User: Which surface does this nanobody cover on its target, a DUF4864 domain-containing protein from a Paracoccaceae bacterium? The target sequence is MKTIIFSLFLLIWPTASFASDTDTIEIQETISQQISSFQVDDFEKAFTFASPSIKSMFGNSKNFGKMVRRGFPMVWRTKGVTYLELSILNGDPVQRVMITDINAEIFILNYIMTKTDKGWKIRGVTIDERPST
The starting nanobody sequence is QVQLQESGGGLVQAGGSLRLSCKASGIKLSDFWMTWYRQAPGKERELVALIMPNGNFLTVDSVKGRFTISRDNVQNTVYLEMNNLKPEDTAVYYCNAFNQRSDENYWGQGTQVTVSS

Backbone model:
């Protein structure tokens, strides 16, 4: 009877889900380490978490640091970090992150991640529009 | 094929103005981070200005108040308006286009800007 074999196949699916949980931990650790590096102006270390394309675009950590301070001040000086859902968009993980800045303002950031031979790297960050009052 | 073509460089006296253009073909500029870099001989490539897909932009402190970045989505062109030029602004200026979602990254060939005293 094929029904018993079909039931055994369903038990294998939870094991594959377990590998996805490891990726979530590593993705969140990567993002946390970059944000922590920004807090102490260690842009050289922060740049190591960027994808090869981001490294090629900015060329060095000095250019990258200028962009972060001017374009993403909420991650440069951060009061709180909360990880929201992790989703897949076009085959790439996107980690949503709630950032509380030093003025207690809330931002929702979308971290586009890419896997490399050196681990998970940050390929892009978008900011959701804040609600108007 | 994707091409970024810079124009508007040249020789100008100190205090003068130039407008650099970066015209794109094969991509829709509004989907890209558009960045101007410059490189003087023997120096590292330096970020000058960028504009994001959402329209947010920045200029670096060394050119703040003198340079302005803008984008024309109809002409599929990004501009760098350079005012009160100084000899220190002498460099090859490069246009870059980057798409975070697709991981596409394109560079122009560069345009020379020379500011004489």
């Amino acid at each position: 009877m094929k029904t018993i074999i079909f039931s055994l196949f369903l038990l294998i699916w939870p094991t594959a889900s377990f590998a996805s949980d490891t990726d979530t931990i590593e993705i969140q650790e990567t993002i946390s380490q970059q944000i922590s590096s920004f807090q102490v102006d260690d842009f050289e270390k922060a740049f190591t978490f960027a994808s090869p394309s981001i490294k090629s675009m900015f060329g060095n950590s000095k250019n990258f640091g200028k962009m972060v301070r001017r374009g993403f001040p909420m991650v440069w000086r951060t009061k709180g970090v909360t990880y929201l859902e992790l989703s897949i968009l076009n085959g790439d993980p996107v980690q949503r992150v709630m950032i509380t800045d030093i003025n207690a303002e809330i931002f929702i950031l979308n971290y586009i991640m890419t896997k490399t031979d050196k681990g998970w790297k940050i390929r892009g960050v978008t900011i959701d529009e804040r609600p108007s009052t | 094929q994707v091409q970024l073509q810079e124009s508007g460089g040249g020789l100008v006296q100190a205090g003068g103005s130039l407008r650099l253009s970066c015209k794109a073909s094969g991509i829709k500029l509004s989907d890209f981070w558009m960045t101007w870099y410059r490189q003087a001989p023997g120096k590292e490539r330096e970020l000058v200005a960028l504009i994001m897909p959402n329209g947010n932009f920045l200029t670096v402190d060394s050119v703040k108040g003198r340079f302005t970045i803008s984008r024309d989505n109809v002409q599929n062109t990004v501009y760098l308006e350079m005012n009160n030029l100084k000899p220190e602004d002498t460099a090859v200026y490069y246009c870059n286009a980057f798409n975070q979602r697709s991981d596409e990254n394109y560079w122009g060939q560069g345009t020379q800007v020379t500011v004489s005293s």

Reply: It covers a greasy patch edged with positive charge. Target residues Ile54, Met57, Phe58, Met67 and Phe72 supply the grease, and target Arg70 and Arg123 the charge. The binder's Trp33 (CDR1) lies across Met57, Phe58, Met67 and Phe72, while its Met52 and Leu58 (CDR2) touch Gly71 and Met67. In CDR3, Phe98 meets Ser53, Ile54 and Met57, and Gln100 hydrogen-bonds along the strand at Arg123 and Val125. Structures and outcomes alike are computed; nothing here has been made or tested in a laboratory.

User: Take a variant with Leu58→Trp in CDR2 plus Gln100→Met and Asp103→Tyr in CDR3. How does it do?

Reply: It scores below the starting design, which stays the running best. Leu58 touches Met67, whereas Trp58 lies against Asn63, Lys66 and Arg70. Met100 keeps contact with Gly124 but loses Gln100's hydrogen bonds to Arg123 and Val125. Tyr103 still touches Arg123 without Asp103's hydrogen bond to Ser53. Lost polar contacts may explain the drop, but the three mutations can't be separated here.

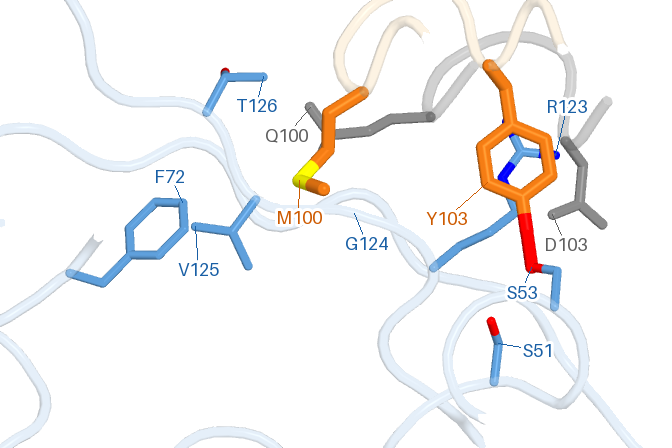
Close-up of Gln100→Met and Asp103→Tyr, with the old side chains gray, the new ones orange and target residues including Ser53, Arg123, Gly124 and Val125 blue. Here and below, any dashes link polar atoms that lie close in one sampled model; a bond that most other predictions lack is treated as absent in the text.

User: And Leu58→Phe plus Thr59→Asn in CDR2, with Phe98→Leu in CDR3?

Reply: Predicted binding is about unchanged, so the running best stays. Phe58 spreads over target Phe58, Lys66, Met67 and Arg70, and the backbone of Asn59 hydrogen-bonds to Lys66. Leu98, smaller than the phenylalanine it replaces, keeps Met57 but loses Ser53 and Ile54. Gains in CDR2 may be offsetting that loss.

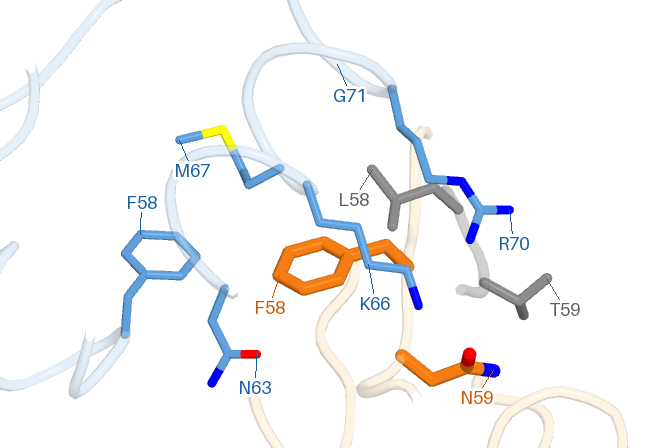
Close-up of Leu58→Phe and Thr59→Asn near target Phe58, Asn63, Lys66, Met67 and Arg70.

User: What about a single CDR2 mutation, Asn56→Ser?

Reply: Predicted binding is improved, and this variant becomes the running best. Asn56 has no steady contact with the target, while the side chain of Ser56 hydrogen-bonds to the backbone of Arg70. A small hydroxyl group probably suits this spot.

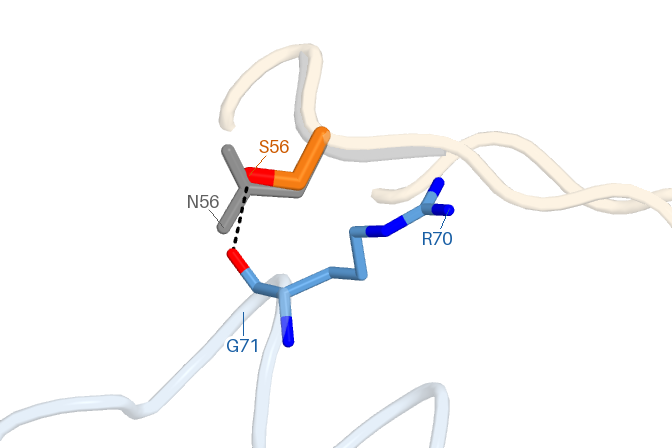
Close-up of Asn56→Ser near target Arg70 and Gly71, with the old binder laid onto the new pose.

User: With Ser56 in place, what does Gln100→Met do by itself?

Reply: It scores level with the running best, which is kept. Met100 still rests on Gly124, but the hydrogen bonds to Arg123 and Val125 are gone. Greasy contact may make up for them, though the contacts don't show how.

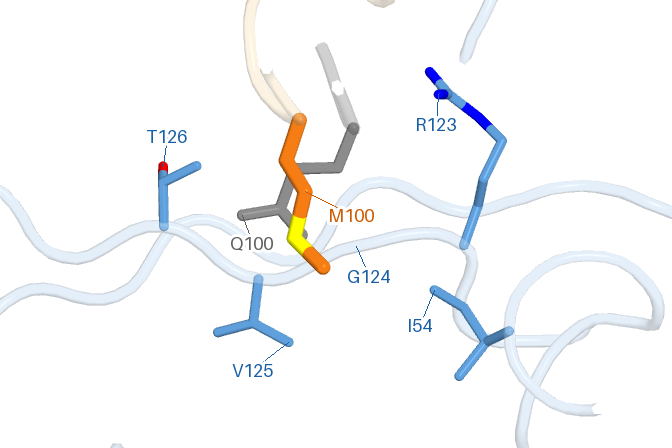
Close-up of Gln100→Met near target Ile54, Arg123, Gly124, Val125 and Thr126.

User: Now a broader variant: Trp33→Arg in CDR1, Met52→Glu in CDR2 and Gln100→Trp in CDR3.

Reply: It scores far below the running best, which doesn't change. The model can't place this variant reliably, so there are no new contacts to read. What goes missing is clearer: Trp33 covers Met57, Phe58, Met67 and Phe72, and Met52 touches Met67 and Gly71. Putting charged side chains at both positions, against a greasy patch, is a likely reason, but the share due to Trp100 is unknown.

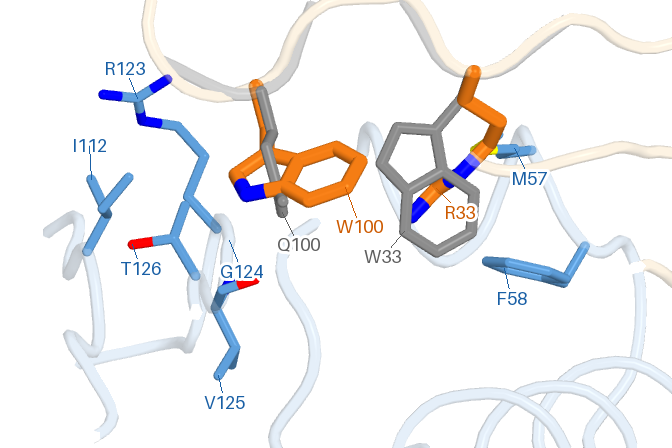
Close-up of Trp33→Arg and Gln100→Trp, laid onto the earlier design's pose, near target Met57, Phe58, Arg123 and Val125.

User: Try Leu50→Tyr in CDR2 with Arg101→His and Asp103→Glu in CDR3.

Reply: Predicted binding is reduced, and the running best stands. The whole pose shifts. Leu50 touches Phe58, but Tyr50 moves to Met67. His101 swaps Arg101's contacts with Thr126 for a backbone hydrogen bond to Arg123. Glu103 keeps the salt bridge to Arg123 and adds Ser53. Framework residues Glu44 and Arg45 gain polar contacts, yet Trp33 loses Phe72 and Met52 loses Met67 and Gly71. The new polar contacts probably don't repay that lost greasy contact.

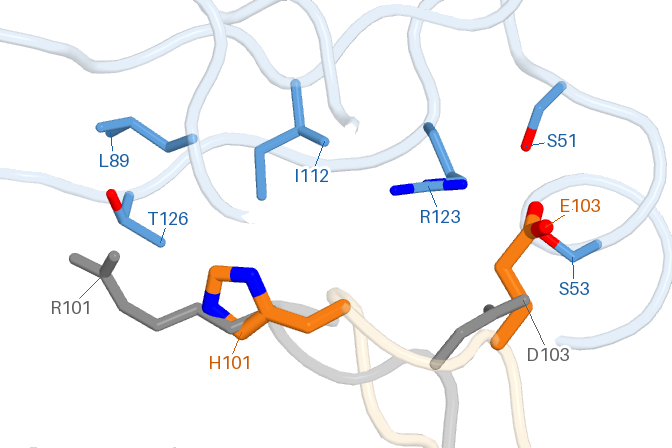
Close-up of Arg101→His and Asp103→Glu near target Ser53, Leu89, Ile112, Arg123 and Thr126.

User: How about Leu50→Phe together with Gln100→Glu?

Reply: This one lands far below the running best, which is retained. No trustworthy pose emerges, so the contacts can't say which mutation does the damage. Leu50's touch on Phe58 and Gln100's contacts with Arg123, Gly124 and Val125 can no longer be counted on. One possibility is that the larger ring at position 50 fits poorly.

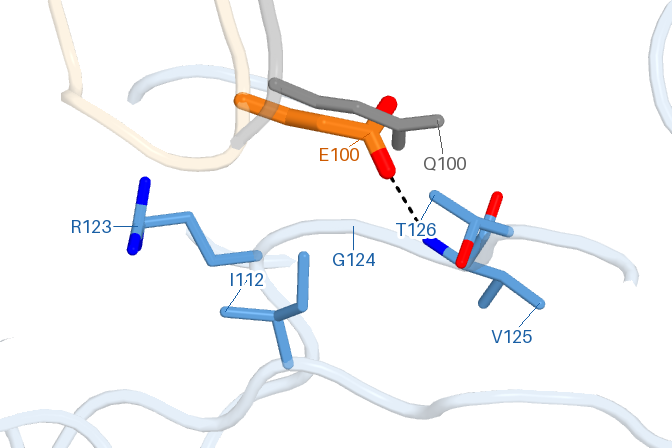
Close-up of Gln100→Glu near target Ile112, Arg123, Gly124, Val125 and Thr126.

User: Next, Asn54→Arg in CDR2 with Arg101→Leu and Asp103→Asn in CDR3?

Reply: It scores above the running best and replaces it. Asn54 makes only slight contact with Gly71, whereas Arg54 lies against Ile127 and forms a salt bridge with Glu129, an acidic residue of the target. Leu101 keeps Thr126 without Arg101's hydrogen bond, and Asn103 trades the salt bridge to Arg123 for a hydrogen bond. The new charge pairing at Glu129 is a plausible source of the gain, but the three mutations arrive together.

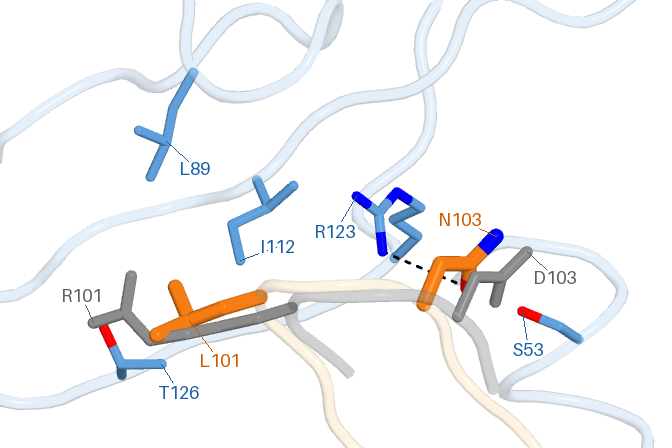
Close-up of Arg101→Leu and Asp103→Asn near target Ser53, Leu89, Ile112, Arg123 and Thr126.

User: Does Asn103→Glu, alone, change anything?

Reply: Yes, predicted binding is reduced, so Asn103 stays in the running best. Glu103 touches both Ser53 and Arg123 and hydrogen-bonds to Ser53, but the pose shifts again. Trp33 and Leu50 lose Phe58, and Met52 loses Met67, while the framework gains polar contacts, including a salt bridge from Glu46 to Lys66. The longer acidic side chain may be what pushes the greasy core out of place.

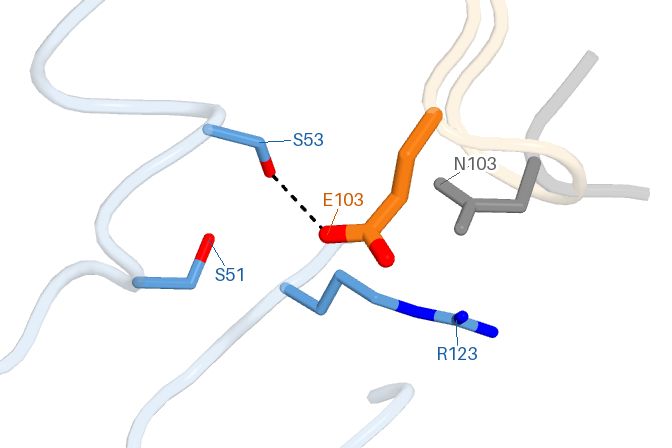
Close-up of Asn103→Glu near target Ser51, Ser53 and Arg123.

User: And Arg54→Asn plus Leu101→Asn?

Reply: The result is far below the running best, which is unchanged. Asn54 gives up Ile127 and the salt bridge to Glu129. Asn101 has only faint contacts where Leu101 rests on Thr126, and framework Leu47 loses Phe58. Losing a charge pair and a greasy side chain together would fit the large drop, but the shares can't be divided.

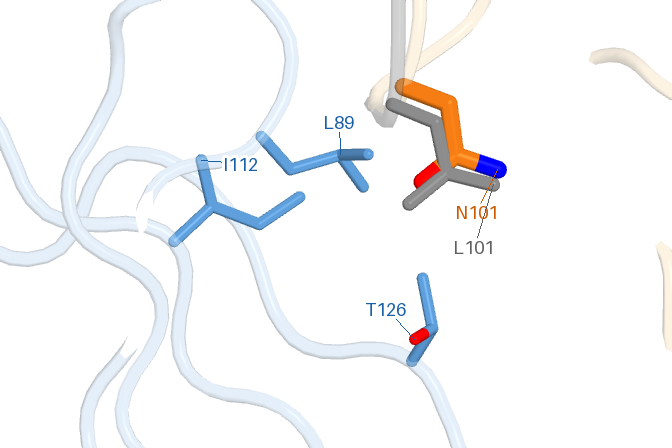
Close-up of Leu101→Asn near target Leu89, Ile112 and Thr126.

User: What happens with Pro53→Thr and Phe57→Thr, both in CDR2?

Reply: Predicted binding is improved, and the pair joins the running best. Position 53 has no steady target contact before or after, and position 57 keeps its backbone hydrogen bond to Arg70. Elsewhere, Met52 gains Arg70, and Leu101 moves from Thr126 to Leu89 and Ile112. That greasier setting for Leu101 may help, but the contacts don't show how the two mutations bring it about.

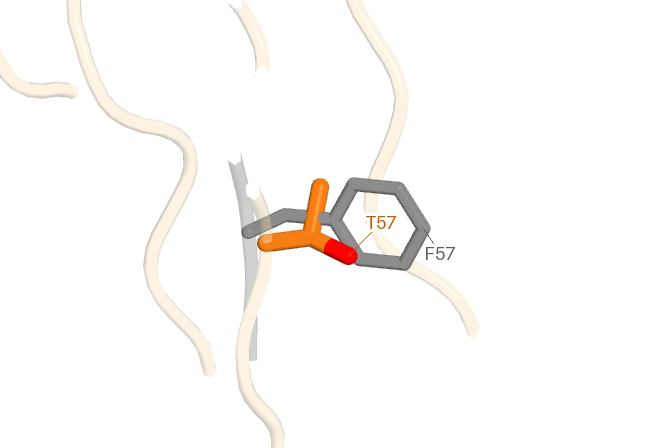
Close-up of Phe57→Thr, with no target residue close enough to be drawn.

User: Then Leu50→Tyr with Leu58→Lys?

Reply: It falls far below the running best, which holds. The variant has no dependable pose. Leu50 touches Phe58, and Leu58 lies against Lys66 and Met67. A lysine at position 58 would bring positive charge towards Lys66 and Arg70, a likely handicap, though Tyr50 may contribute too.

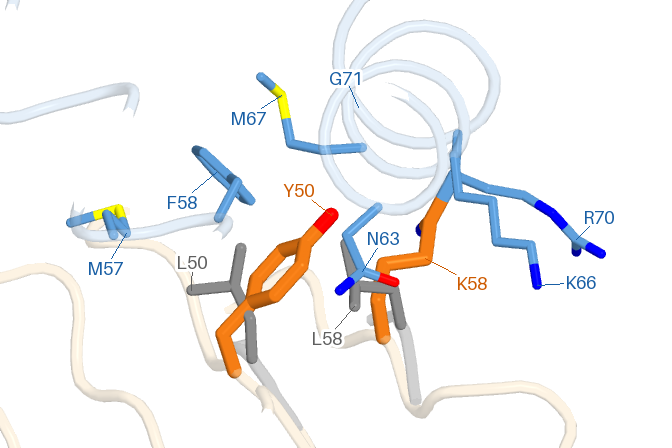
Close-up of Leu50→Tyr and Leu58→Lys near target Phe58, Lys66, Met67 and Arg70.

User: Consider three neighbours in CDR2: Ser56→Pro, Thr57→Ile and Leu58→Tyr.

Reply: The variant scores below the running best, so none of them is kept. Pro56 touches Gly71 but can't replace the hydrogen bond from Ser56's side chain to Arg70. Ile57 keeps its backbone hydrogen bond. Tyr58 gains a hydrogen bond to Asn63 but loses Met67, and Arg54 loses its salt bridge to Glu129. Proline's missing hydroxyl probably costs something, though the trio can't be untangled.

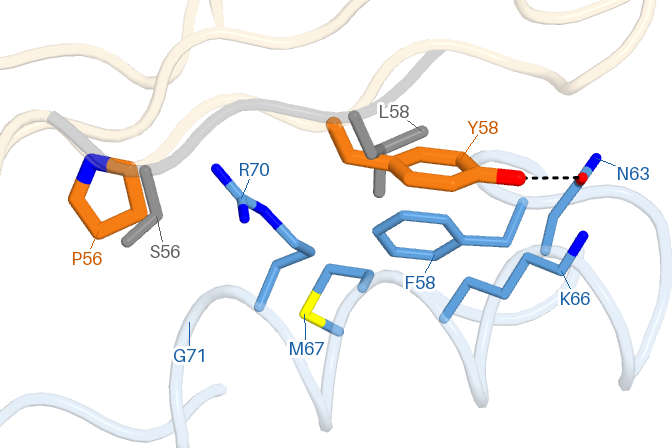
Close-up of Ser56→Pro and Leu58→Tyr near target Asn63, Lys66, Met67, Arg70 and Gly71.

User: What about Phe98→Tyr in CDR3?

Reply: Predicted binding is about unchanged, and the running best keeps Phe98. Tyr98 still rests on Met57 and adds a hydrogen bond to Arg123. The aromatic ring is preserved, which may be what counts; why the extra bond brings no gain isn't clear from the contacts.

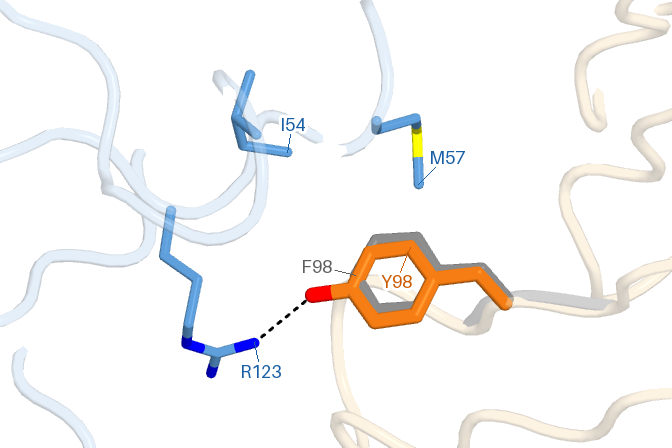
Close-up of Phe98→Tyr near target Ile54, Met57 and Arg123.

User: And Thr57→Tyr with Leu58→Glu?

Reply: That scores below the running best, which remains in place. Tyr57 loses the backbone hydrogen bond to Arg70. Glu58 forms a salt bridge with Arg70 and still touches Lys66, but gives up Met67. Arg54 also loses Glu129. The new charge pair probably doesn't make up for the other losses.

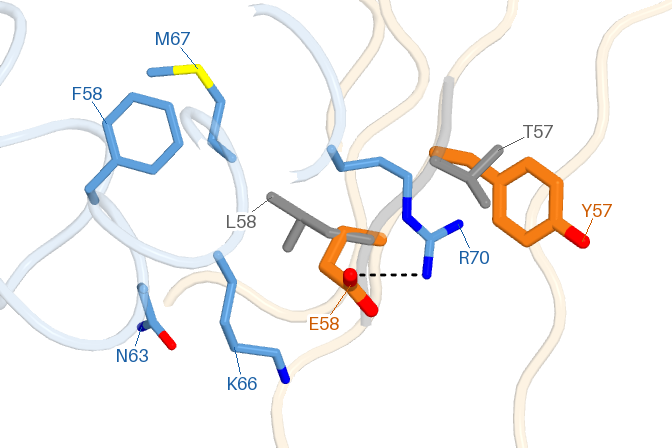
Close-up of Thr57→Tyr and Leu58→Glu near target Lys66, Met67 and Arg70.

User: What if Leu50 simply becomes glycine, Leu50→Gly?

Reply: Predicted binding is reduced, so the running best keeps Leu50. Glycine has no side chain to reach Phe58, and Met52 loses Arg70 as well. As the only mutation, it suggests that Leu50's greasy contact matters.

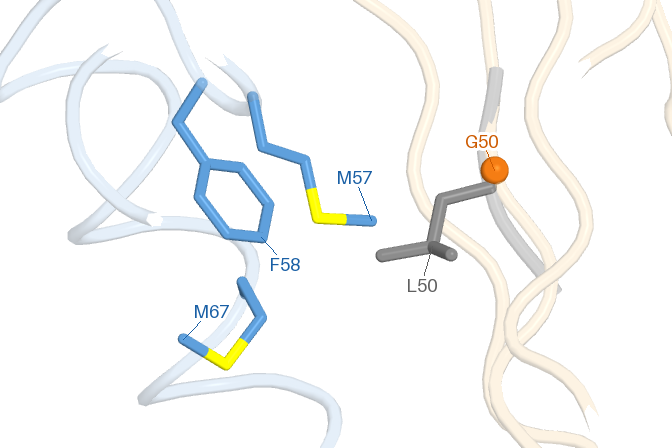
Close-up of Leu50→Gly near target Met57, Phe58 and Met67.

User: And Leu50→Val, Arg54→Val and Thr57→Glu together, all in CDR2?

Reply: They score far below the running best, which is left as it is. Val50 only grazes Phe58, and Val54 loses both Ile127 and the salt bridge to Glu129. Glu57 adds a salt bridge to Arg70. Losing the charge pair at Glu129 may weigh more than gaining one at Arg70, but the three changes can't be told apart.

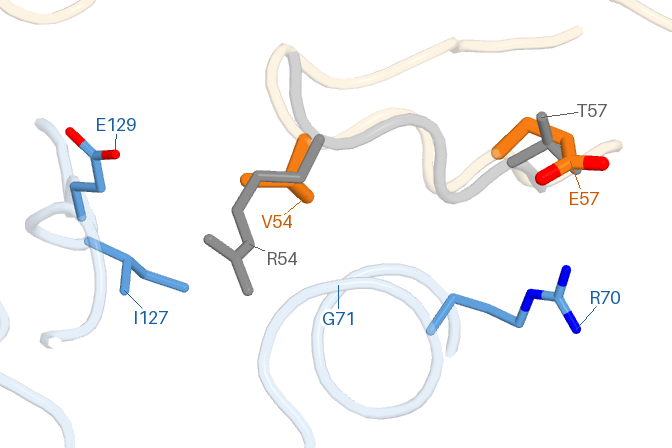
Close-up of Arg54→Val and Thr57→Glu near target Arg70, Gly71, Ile127 and Glu129.

User: So which design is the overall best, and how does it compare with the start?

Reply: It is the variant carrying Pro53→Thr, Asn54→Arg, Asn56→Ser, Phe57→Thr, Arg101→Leu and Asp103→Asn. It scores far above the starting design, with a confident predicted interface. Its sequence is QVQLQESGGGLVQAGGSLRLSCKASGIKLSDFWMTWYRQAPGKERELVALIMTRGSTLTVDSVKGRFTISRDNVQNTVYLEMNNLKPEDTAVYYCNAFNQLSNENYWGQGTQVTVSS

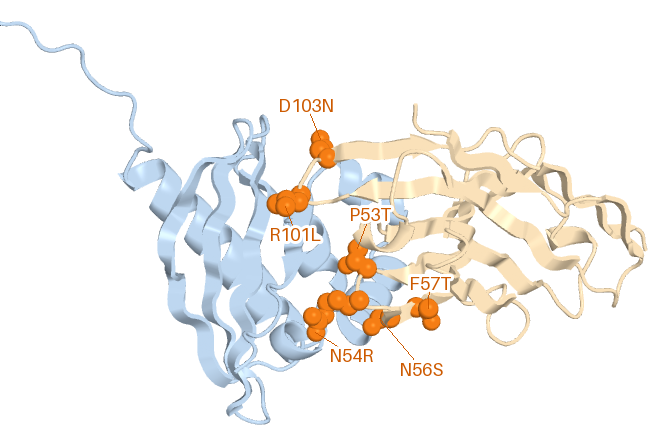
The whole final complex, with the target pale blue, the binder pale orange and the side chains that differ from the start shown as orange spheres.

User: What does this target want from a binder, then?

Reply: The predictions favor a greasy core with well-placed polar contacts around it. Trp33, Leu50, Met52 and Phe98 cover Met57, Phe58 and Met67. Leu50 has the clearest support, since glycine alone lowers the score, and tyrosine, phenylalanine and valine appear only in losing combinations. Position 98 tolerates tyrosine. At position 58, leucine is the safe choice: phenylalanine held level in company, while tryptophan, tyrosine, lysine and glutamate came in variants that lost.

Around that core, a small hydroxyl side chain suits position 56, where serine alone brings a gain. Arginine at position 54 can pair with Glu129, and a greasy side chain at 101 can reach Leu89 and Ile112, though neither has been isolated. Asparagine suits position 103 better than the longer glutamate. Glutamine at 100 makes good contacts, but methionine does as well alone. What to avoid is charge in the greasy centre, and trading greasy contact for a new salt bridge or hydrogen bond.